Interviewer: The target is an HNH domain-containing protein from Bacteroidales, with this sequence: MTQYESIHQKFLLYLEKNVRTFSVEEREALVHFAETQLVDYIRTYFIPHFGKLYAKTDAALYQDLRNKVNTKPEAKAENEACEGRYSMALKYYAAFLQSAIFKGKEKVKLMAGEAKACQDPLLPVEEAALTEGKLHQVSLTKHERNQALRQLCLKHYGYTCQVCGMNFEAVYGKLGKNYIEVHHINPIAETDGEHVLDPKTGLIPLCSNCHSMIHRGKNGRVLTPEELKAILHQQ

The starting minibinder is: QSFNIDDNPEERQDLLIAALVLADRLAESDDIREVHDFLEIILDAYAVENPKLYEVYKEFEANKDNPDRKDLADTIRKIIRILLQ

In silico complex, binder last:
């Protein structure tokens, strides 16, 4: 499925979910109209080099165009001649571009990015627990779920400090086997939704020294792993 | 450059991680609405791209007015099983 086909199907789904008065035929006709006649209308009256509808997915653009329909007599007259169909198409497309149906993959990537450092698509132990009857029969407590996320983190990174490279088994032998602390990276990525800014989210293994040091920022600020690495390199 | 979950390993991994996070939140919260709302986001975003997820979406939409913890847990398990196939 191409990106164009994906957006087309999502727009149809948006209309089905949010405009229950539309028949199947009416939804298909509106989407086709938006992809064709609306594009020509925008090109004719507002943006002469306007390309394909799905190449421009900023909702604010279409909200602004809808507000401008009545400012040009020829654009207004054409819209009135079709009972406001251009204004309707602009309204629904802008609303679709703001919807979870259109934006939802970005939110999933953000959520996954908060935990991505600790997740591994090859989860033989976790997969076995999910597919055997044990997960269906087990009331998973908060503690058990937190341990599952910790194990996914450690499966990805191993038991190695991601700041200094320390490994407790390498230093202490059997005593250090399967031991490391796991740090929760505080997420910053909720400011505007467009931005998975430097996704220092989720879980990261740190040795006890680095885990203690990462909390010693000025005025109690938690350093980023990169800031702590930079301090180490200065030594 | 695929936009199908079956052909995009990174999207498949991101979705699996999100489902596991939601399973954890479902266990931790007395208010299941957050989990319900995130499941809706997941299914809205991916259902059109995968026929098995579309079936889960139709079931989810049919029950969305009165979700309970068991229904949400069952939805999460179905998503995970689809992703691990």
């Amino acid at each position: 499925m191409t990106q164009y086909e994906s957006i087309h199907q999502k727009f149809l789904l948006y209309l089905e979910k949010n405009v229950r008065t539309f028949s199947v035929e009416e939804r298909e006709a509106l989407v086709h109209f938006a992809e064709t006649q609306l594009v020509d209308y925008i090109r004719t009256y507002f943006i002469p080099h306007f390309g394909k509808l799905y190449a421009k997915t900023d909702a604010a653009l279409y909200q602004d165009l809808r507000n401008k329909v009545n400012t040009k007599p020829e654009a207004k007259a054409e819209n009135e001649a079709c009972e406001g169909r251009y204004s309707m198409a602009l309204k629904y497309y802008a609303a679709f571009l703001q919807s979870a149906i259109f934006k939802g993959k970005e939110k999933v990537k953000l959520m996954a990015g908060e935990a991505k450092a600790c997740q591994d698509p090859l989860l033989p132990v976790e997969e076995a627990a999910l597919t055997e009857g044990k997960l269906h029969q087990v009331s998973l407590t908060k503690h058990e779920r937190n341990q599952a996320l910790r194990q996914l983190c450690l499966k990805h990174y191993g038991y190695t400090c991601q700041v200094c490279g320390m490994n407790f088994e390498a230093v202490y032998g059997k005593l250090g086997k399967n031991y490391i602390e796991v740090h929760h990276i505080n997420p910053i990525a909720e400011t505007d939704g467009e931005h998975v800014l430097d996704p220092k989210t989720g879980l990261i293994p740190l040795c006890s020294n680095c885990h203690s040091m990462i909390h010693r920022g000025k005025n109690g600020r938690v350093l980023t792993p990169e800031e702590l690495k930079a301090i180490l390199h200065q030594q | 450059q695929s936009f199908n979950i079956d052909d995009n390993p990174e999207e498949r991994q991101d979705l699996l991680i999100a489902a596991l996070v939601l399973a954890d939140r479902l266990a931790e919260s007395d208010d299941i609405r957050e989990v319900h709302d995130f499941l809706e986001i997941i299914l809205d975003a991916y259902a059109v791209e995968n026929p098995k997820l579309y079936e889960v979406y139709k079931e989810f939409e049919a029950n969305k007015d009165n979700p309970d913890r068991k229904d949400l847990a069952d939805t999460i398990r179905k998503i995970i099983r689809i992703l691990l196939q």

Designer: All the structures and binding outcomes here come from computation, and none has been measured.

Interviewer: What does L16M/L84Q do to the starting binder?

Designer: It is predicted to be beneficial and becomes the reference, the design that further substitutions build on. Neither leucine has a lasting contact with the target. M16, in helix 1, reaches target L152, perhaps helped by its longer, flexible side chain, while Q84 in helix 4 stays clear. The binder also repositions, so neither substitution can take sole credit.

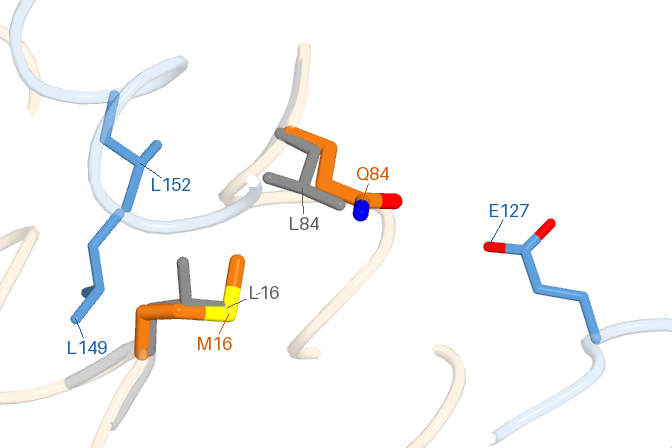
L16M/L84Q with target E127, L149 and L152, showing old side chains in gray, new ones in orange and target residues in blue. Only one of the repeated predictions is pictured each time, with dashes for its possible hydrogen bonds; the discussion ignores those that don't recur across predictions.

Interviewer: How about adding F3D/L20Q?

Designer: The predicted effect is positive, and both substitutions join the reference. Loop residue F3 only grazes target M1 and T2, and L20 in helix 1 rests against target L140. Neither polar replacement holds a contact in this model, but the binder settles differently, bringing its A18 and L22 against target M111. That hydrophobic fit may explain the gain.

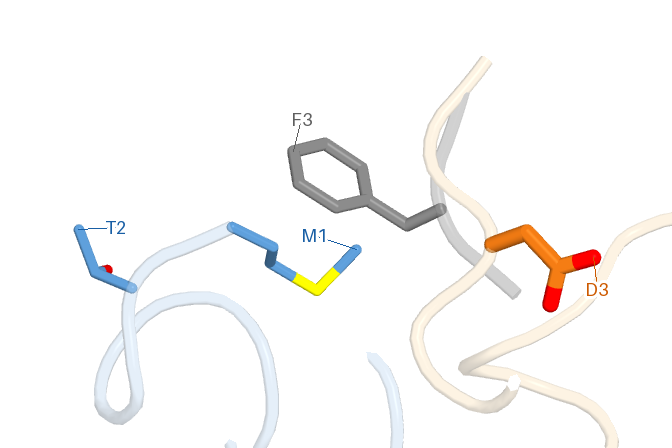
F3D with target M1 and T2.

Interviewer: What happens with D24E/I80L?

Designer: This variant scores below the reference. The longer E24 in helix 1 brushes target L122 and K142, where D24 has no regular partner, and position 80 in helix 4 stays off the interface. As the binder moves, its L22, D44 and A45 lose contact with target M111, A100 and K105, respectively, which may outweigh the hydrogen bonds gained elsewhere.

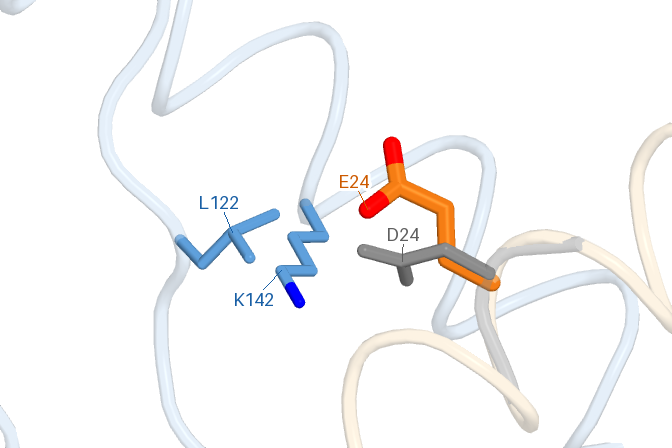
D24E with target L122 and K142.

Interviewer: And R25M/E61K?

Designer: It is expected to reduce affinity sharply. E61 in helix 3 forms a salt bridge with target K17, and lysine replaces that attraction with neighboring positive charges. In helix 1, R25M trades a faint contact with target M111 for a firmer one with K142. Charge repulsion is the likelier cause, though the substitutions are not tested separately.

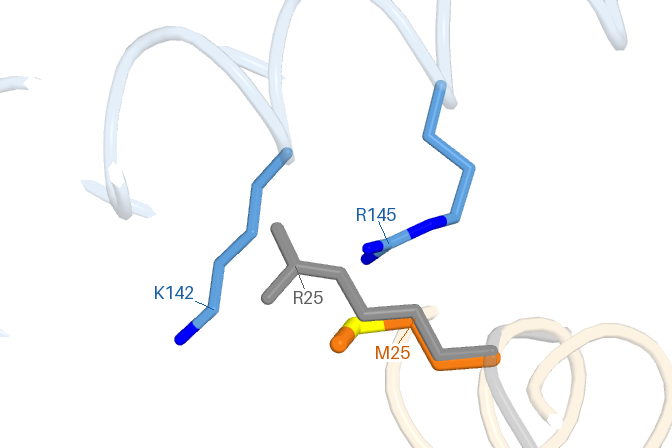
R25M with target K142 and R145.

Interviewer: How does I17M/I42V compare?

Designer: It is predicted to be neutral, so the reference stands. M17 in helix 1 keeps isoleucine's contacts with target A112 and K116 and adds A115. In helix 2, either residue at 42 only skims target V108. Both sites appear to tolerate these hydrophobic exchanges.

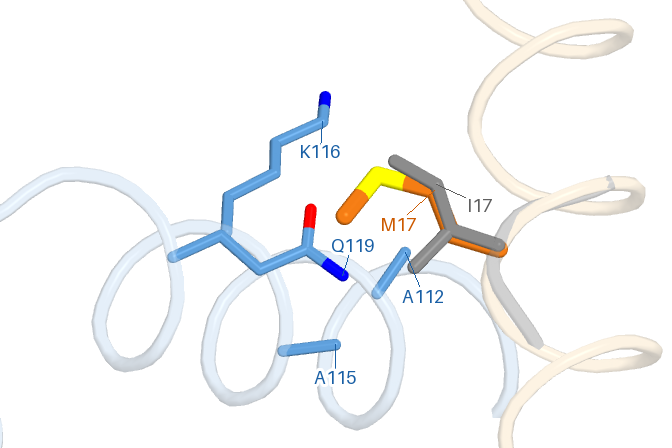
I17M with target A112, A115, K116 and Q119.

Interviewer: What is the prediction for A45Q/I80M?

Designer: Strongly deleterious. A45 in helix 2 sits against target G104 and K105. Glutamine keeps those contacts and even hydrogen-bonds to the G104 backbone, but binder D44, Y46 and V48 lose their hold on target A100, V108 and K10, respectively. Since position 80 remains outside the interface, a plausible reading is that the larger side chain at 45 unseats its neighbors.

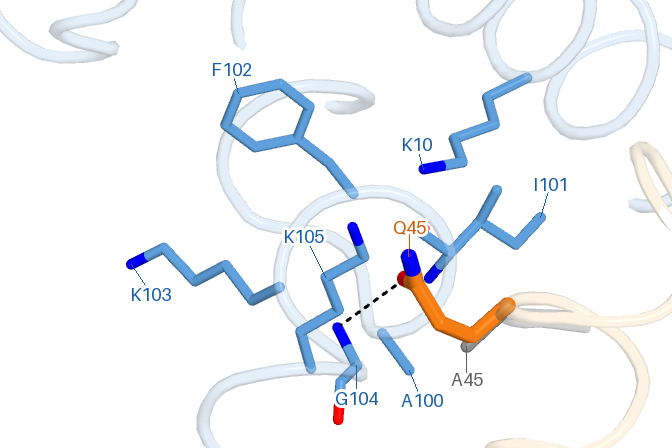
A45Q with target K10 and the stretch from A100 to K105.

Interviewer: What about D24E/L26A?

Designer: That pair is expected to hurt a great deal. Neither helix 1 position engages the target consistently, before or after. Farther away, binder I41 and D44 part from target A100, and binder V48 from target L13. Shortening L26 might disturb the binder's own core, but the contacts at the substituted sites offer no explanation.

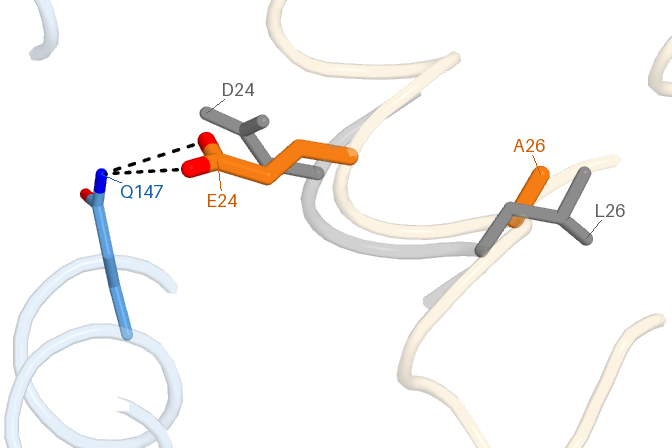
D24E/L26A with target Q147.

Interviewer: Where does D24N/V48I land?

Designer: It scores below the reference. V48 in helix 2 nestles against target Q9, K10 and L13, whereas isoleucine loses L13 despite being larger. N24 gives up a negative charge and makes only glancing contact with target L122, L123 and A128. Valine's compact shape may suit its patch better, although N24 could share the blame.

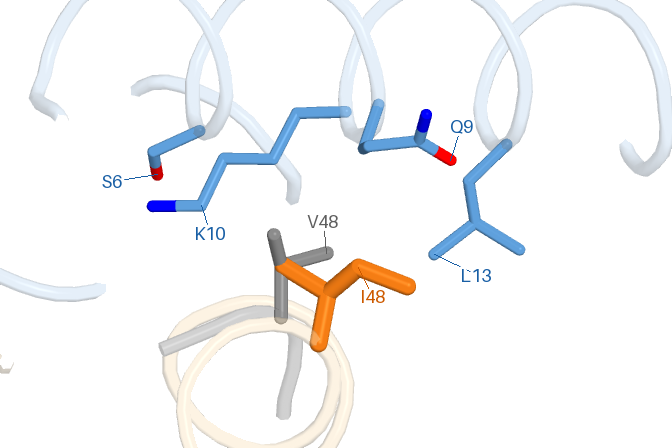
V48I with target S6, Q9, K10 and L13.

Interviewer: What comes of D44L/Y46A?

Designer: The predicted effect is strongly negative. In helix 2, D44 pairs with target K17 and lies against A100 and I101, while Y46 covers target K105 and V108. Leucine cannot form the salt bridge and retains only I101, and alanine loses the ring's contacts altogether. Either loss could be costly, and their shares cannot be separated.

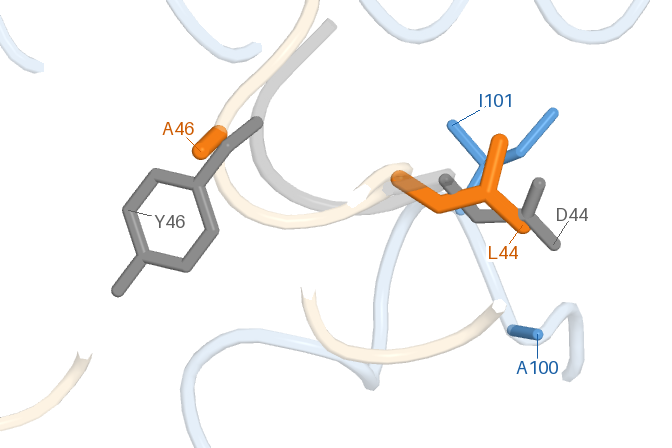
D44L/Y46A with target A100 and I101.

Interviewer: And A45G/Y46F?

Designer: It scores far below the reference. F46 preserves the ring's contacts with target K105 and V108, but G45 only loosely approaches the surface around target G104 and K105, where alanine sits snugly. Glycine removes a methyl group and tends to destabilize helices, making it the main suspect, though tyrosine's missing hydroxyl may also matter.

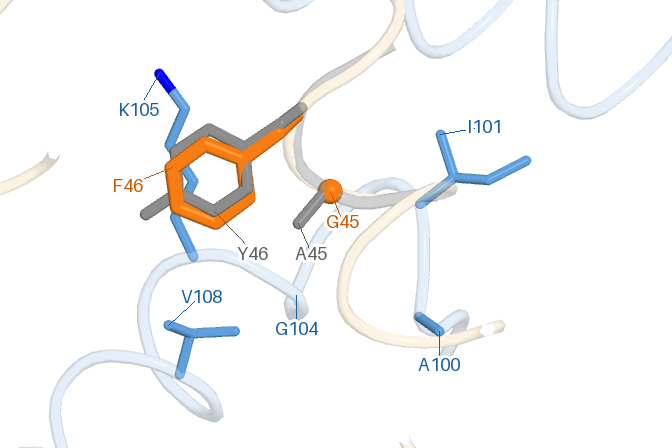
A45G/Y46F with target A100, I101, G104, K105 and V108.

Interviewer: How does A27S/E28R fare?

Designer: Predicted affinity is essentially unchanged, and the pair is not kept. Both helix 1 positions go from having no regular partner to meeting the target: S27 rests on target H136, and R28 lightly touches target V138, R145, L149 and L197. Extra contacts evidently need not improve a design.

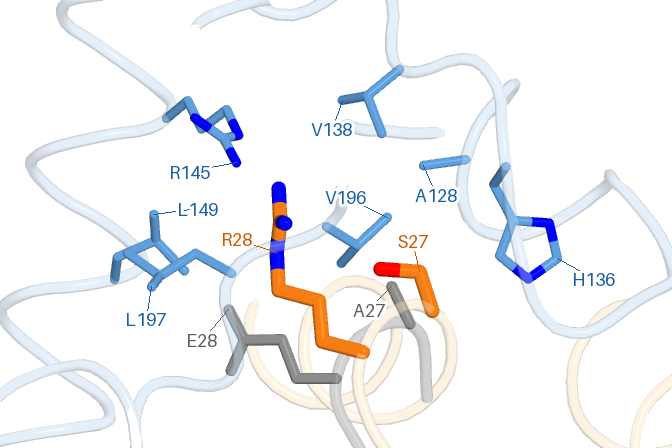
A27S/E28R with target residues including H136, V138, R145, L149 and L197.

Interviewer: What does E11D/A23G do?

Designer: It is predicted to be deleterious. The shorter D11 keeps the salt bridge to target K105 but no longer lies along that residue. Position 23 is off the interface, though glycine there could loosen helix 1, which carries both substitutions. A new salt bridge from binder D14 to target K109 apparently does not compensate.

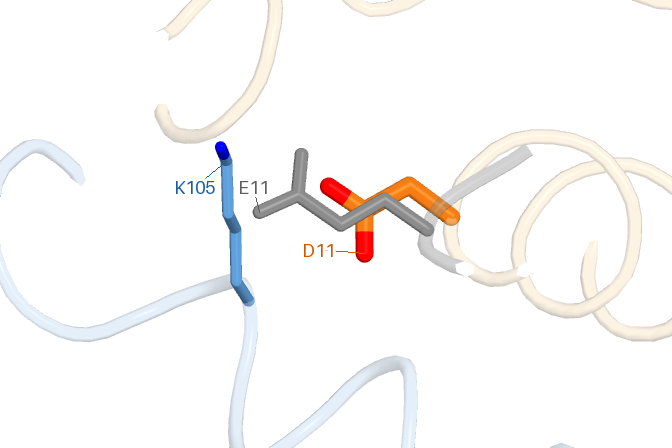
E11D with target K105.

Interviewer: What about D24E/E55R?

Designer: It is expected to hurt. Neither position 24 nor position 55, in helix 3, holds the target in either design. Binder K58 gains a salt bridge to target E16, but binder A18 and L22 slip off target M111, which may be the cost. Each variant changing D24 has scored lower, yet always with a companion substitution, so its role remains uncertain.

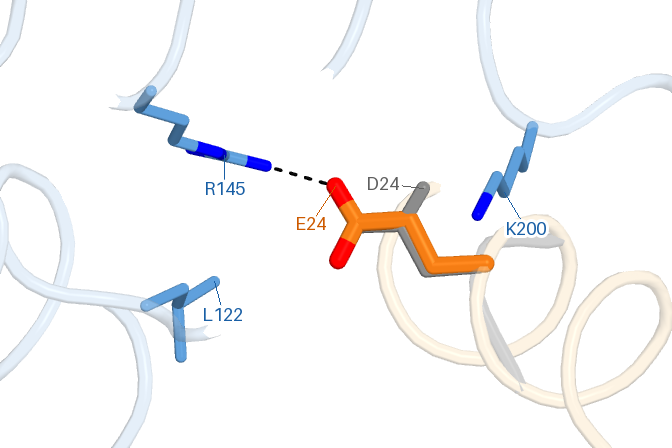
D24E with target L122, R145 and K200.

Interviewer: And Q13E/P67F?

Designer: This variant is expected to enhance affinity and becomes the reference. Position 13 in helix 1 just brushes target K116 with either side chain, and loop position 67 has no persistent partner. Glutamate may benefit from the nearby positive charge, and replacing proline may alter the loop, but the contacts do not account for the gain.

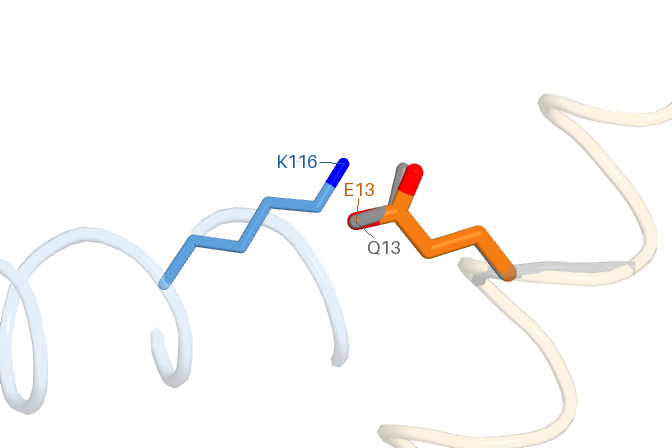
Q13E with target K116.

Interviewer: How does S2D/E49D compare with that?

Designer: Its predicted effect is neutral, leaving the reference in place. E49 in helix 2 bridges to target K10 and K105, while the shorter aspartate reaches only K105. In the loop, D2 loses serine's faint contact with target M1, and binder D3 loses hydrogen bonds to target M1 and S6 that it makes in the current reference. Why these losses cost so little is unclear.

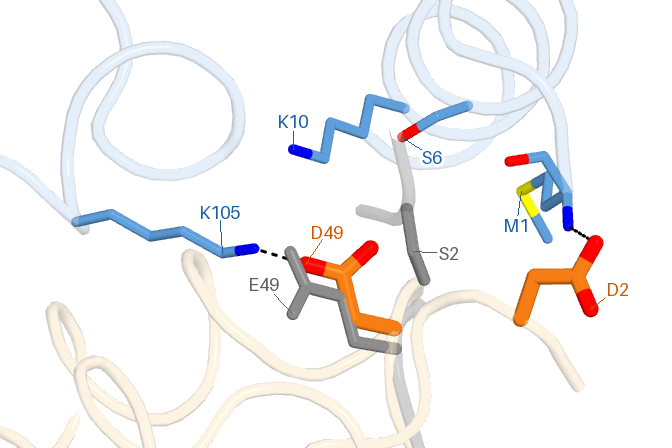
S2D/E49D with target M1, S6, K10 and K105.

Interviewer: Which design comes out best overall?

Designer: The one carrying F3D/Q13E/L16M/L20Q/P67F/L84Q. It scores far above the starting binder, and its interface is predicted with confidence. Its sequence is: QSDNIDDNPEEREDLMIAAQVLADRLAESDDIREVHDFLEIILDAYAVENPKLYEVYKEFEANKDNFDRKDLADTIRKIIRILQQ

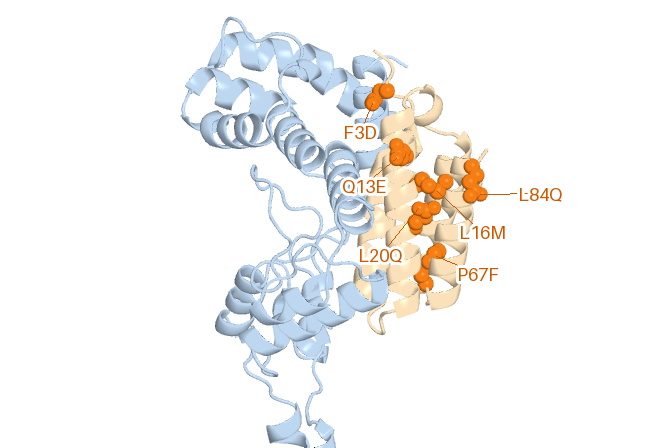
The final complex, with the target in pale blue, the binder in pale orange and side chains that differ from the start as orange spheres.

Interviewer: What does this target want from a binder?

Designer: The predictions favor acidic side chains facing the target's lysines. Binder E40, D44 and E61 pair with target K17, binder D3 and E49 with target K10 and K105, binder E11 with target K105, and binder D14 with target K116.

They also favor a closely fitted hydrophobic face on helix 2. Alanine at 45 sits against target G104 and K105, an aromatic ring at 46 covers target K105 and V108, and valine at 48 meets target Q9, K10 and L13. Binder F38 and I41 extend that face around target K107, and binder Y57 adds to the contact with target L13. On helix 1, A18 and V21 meet target M111, while isoleucine or methionine serves at 17.

The predictions argue against a positive charge at 61, a larger residue or glycine at 45, and removing the D44 acid together with the Y46 ring. They also suggest caution in changing D24, shortening E11 or enlarging V48. Because every variant pairs two substitutions, these preferences for individual positions remain inferences.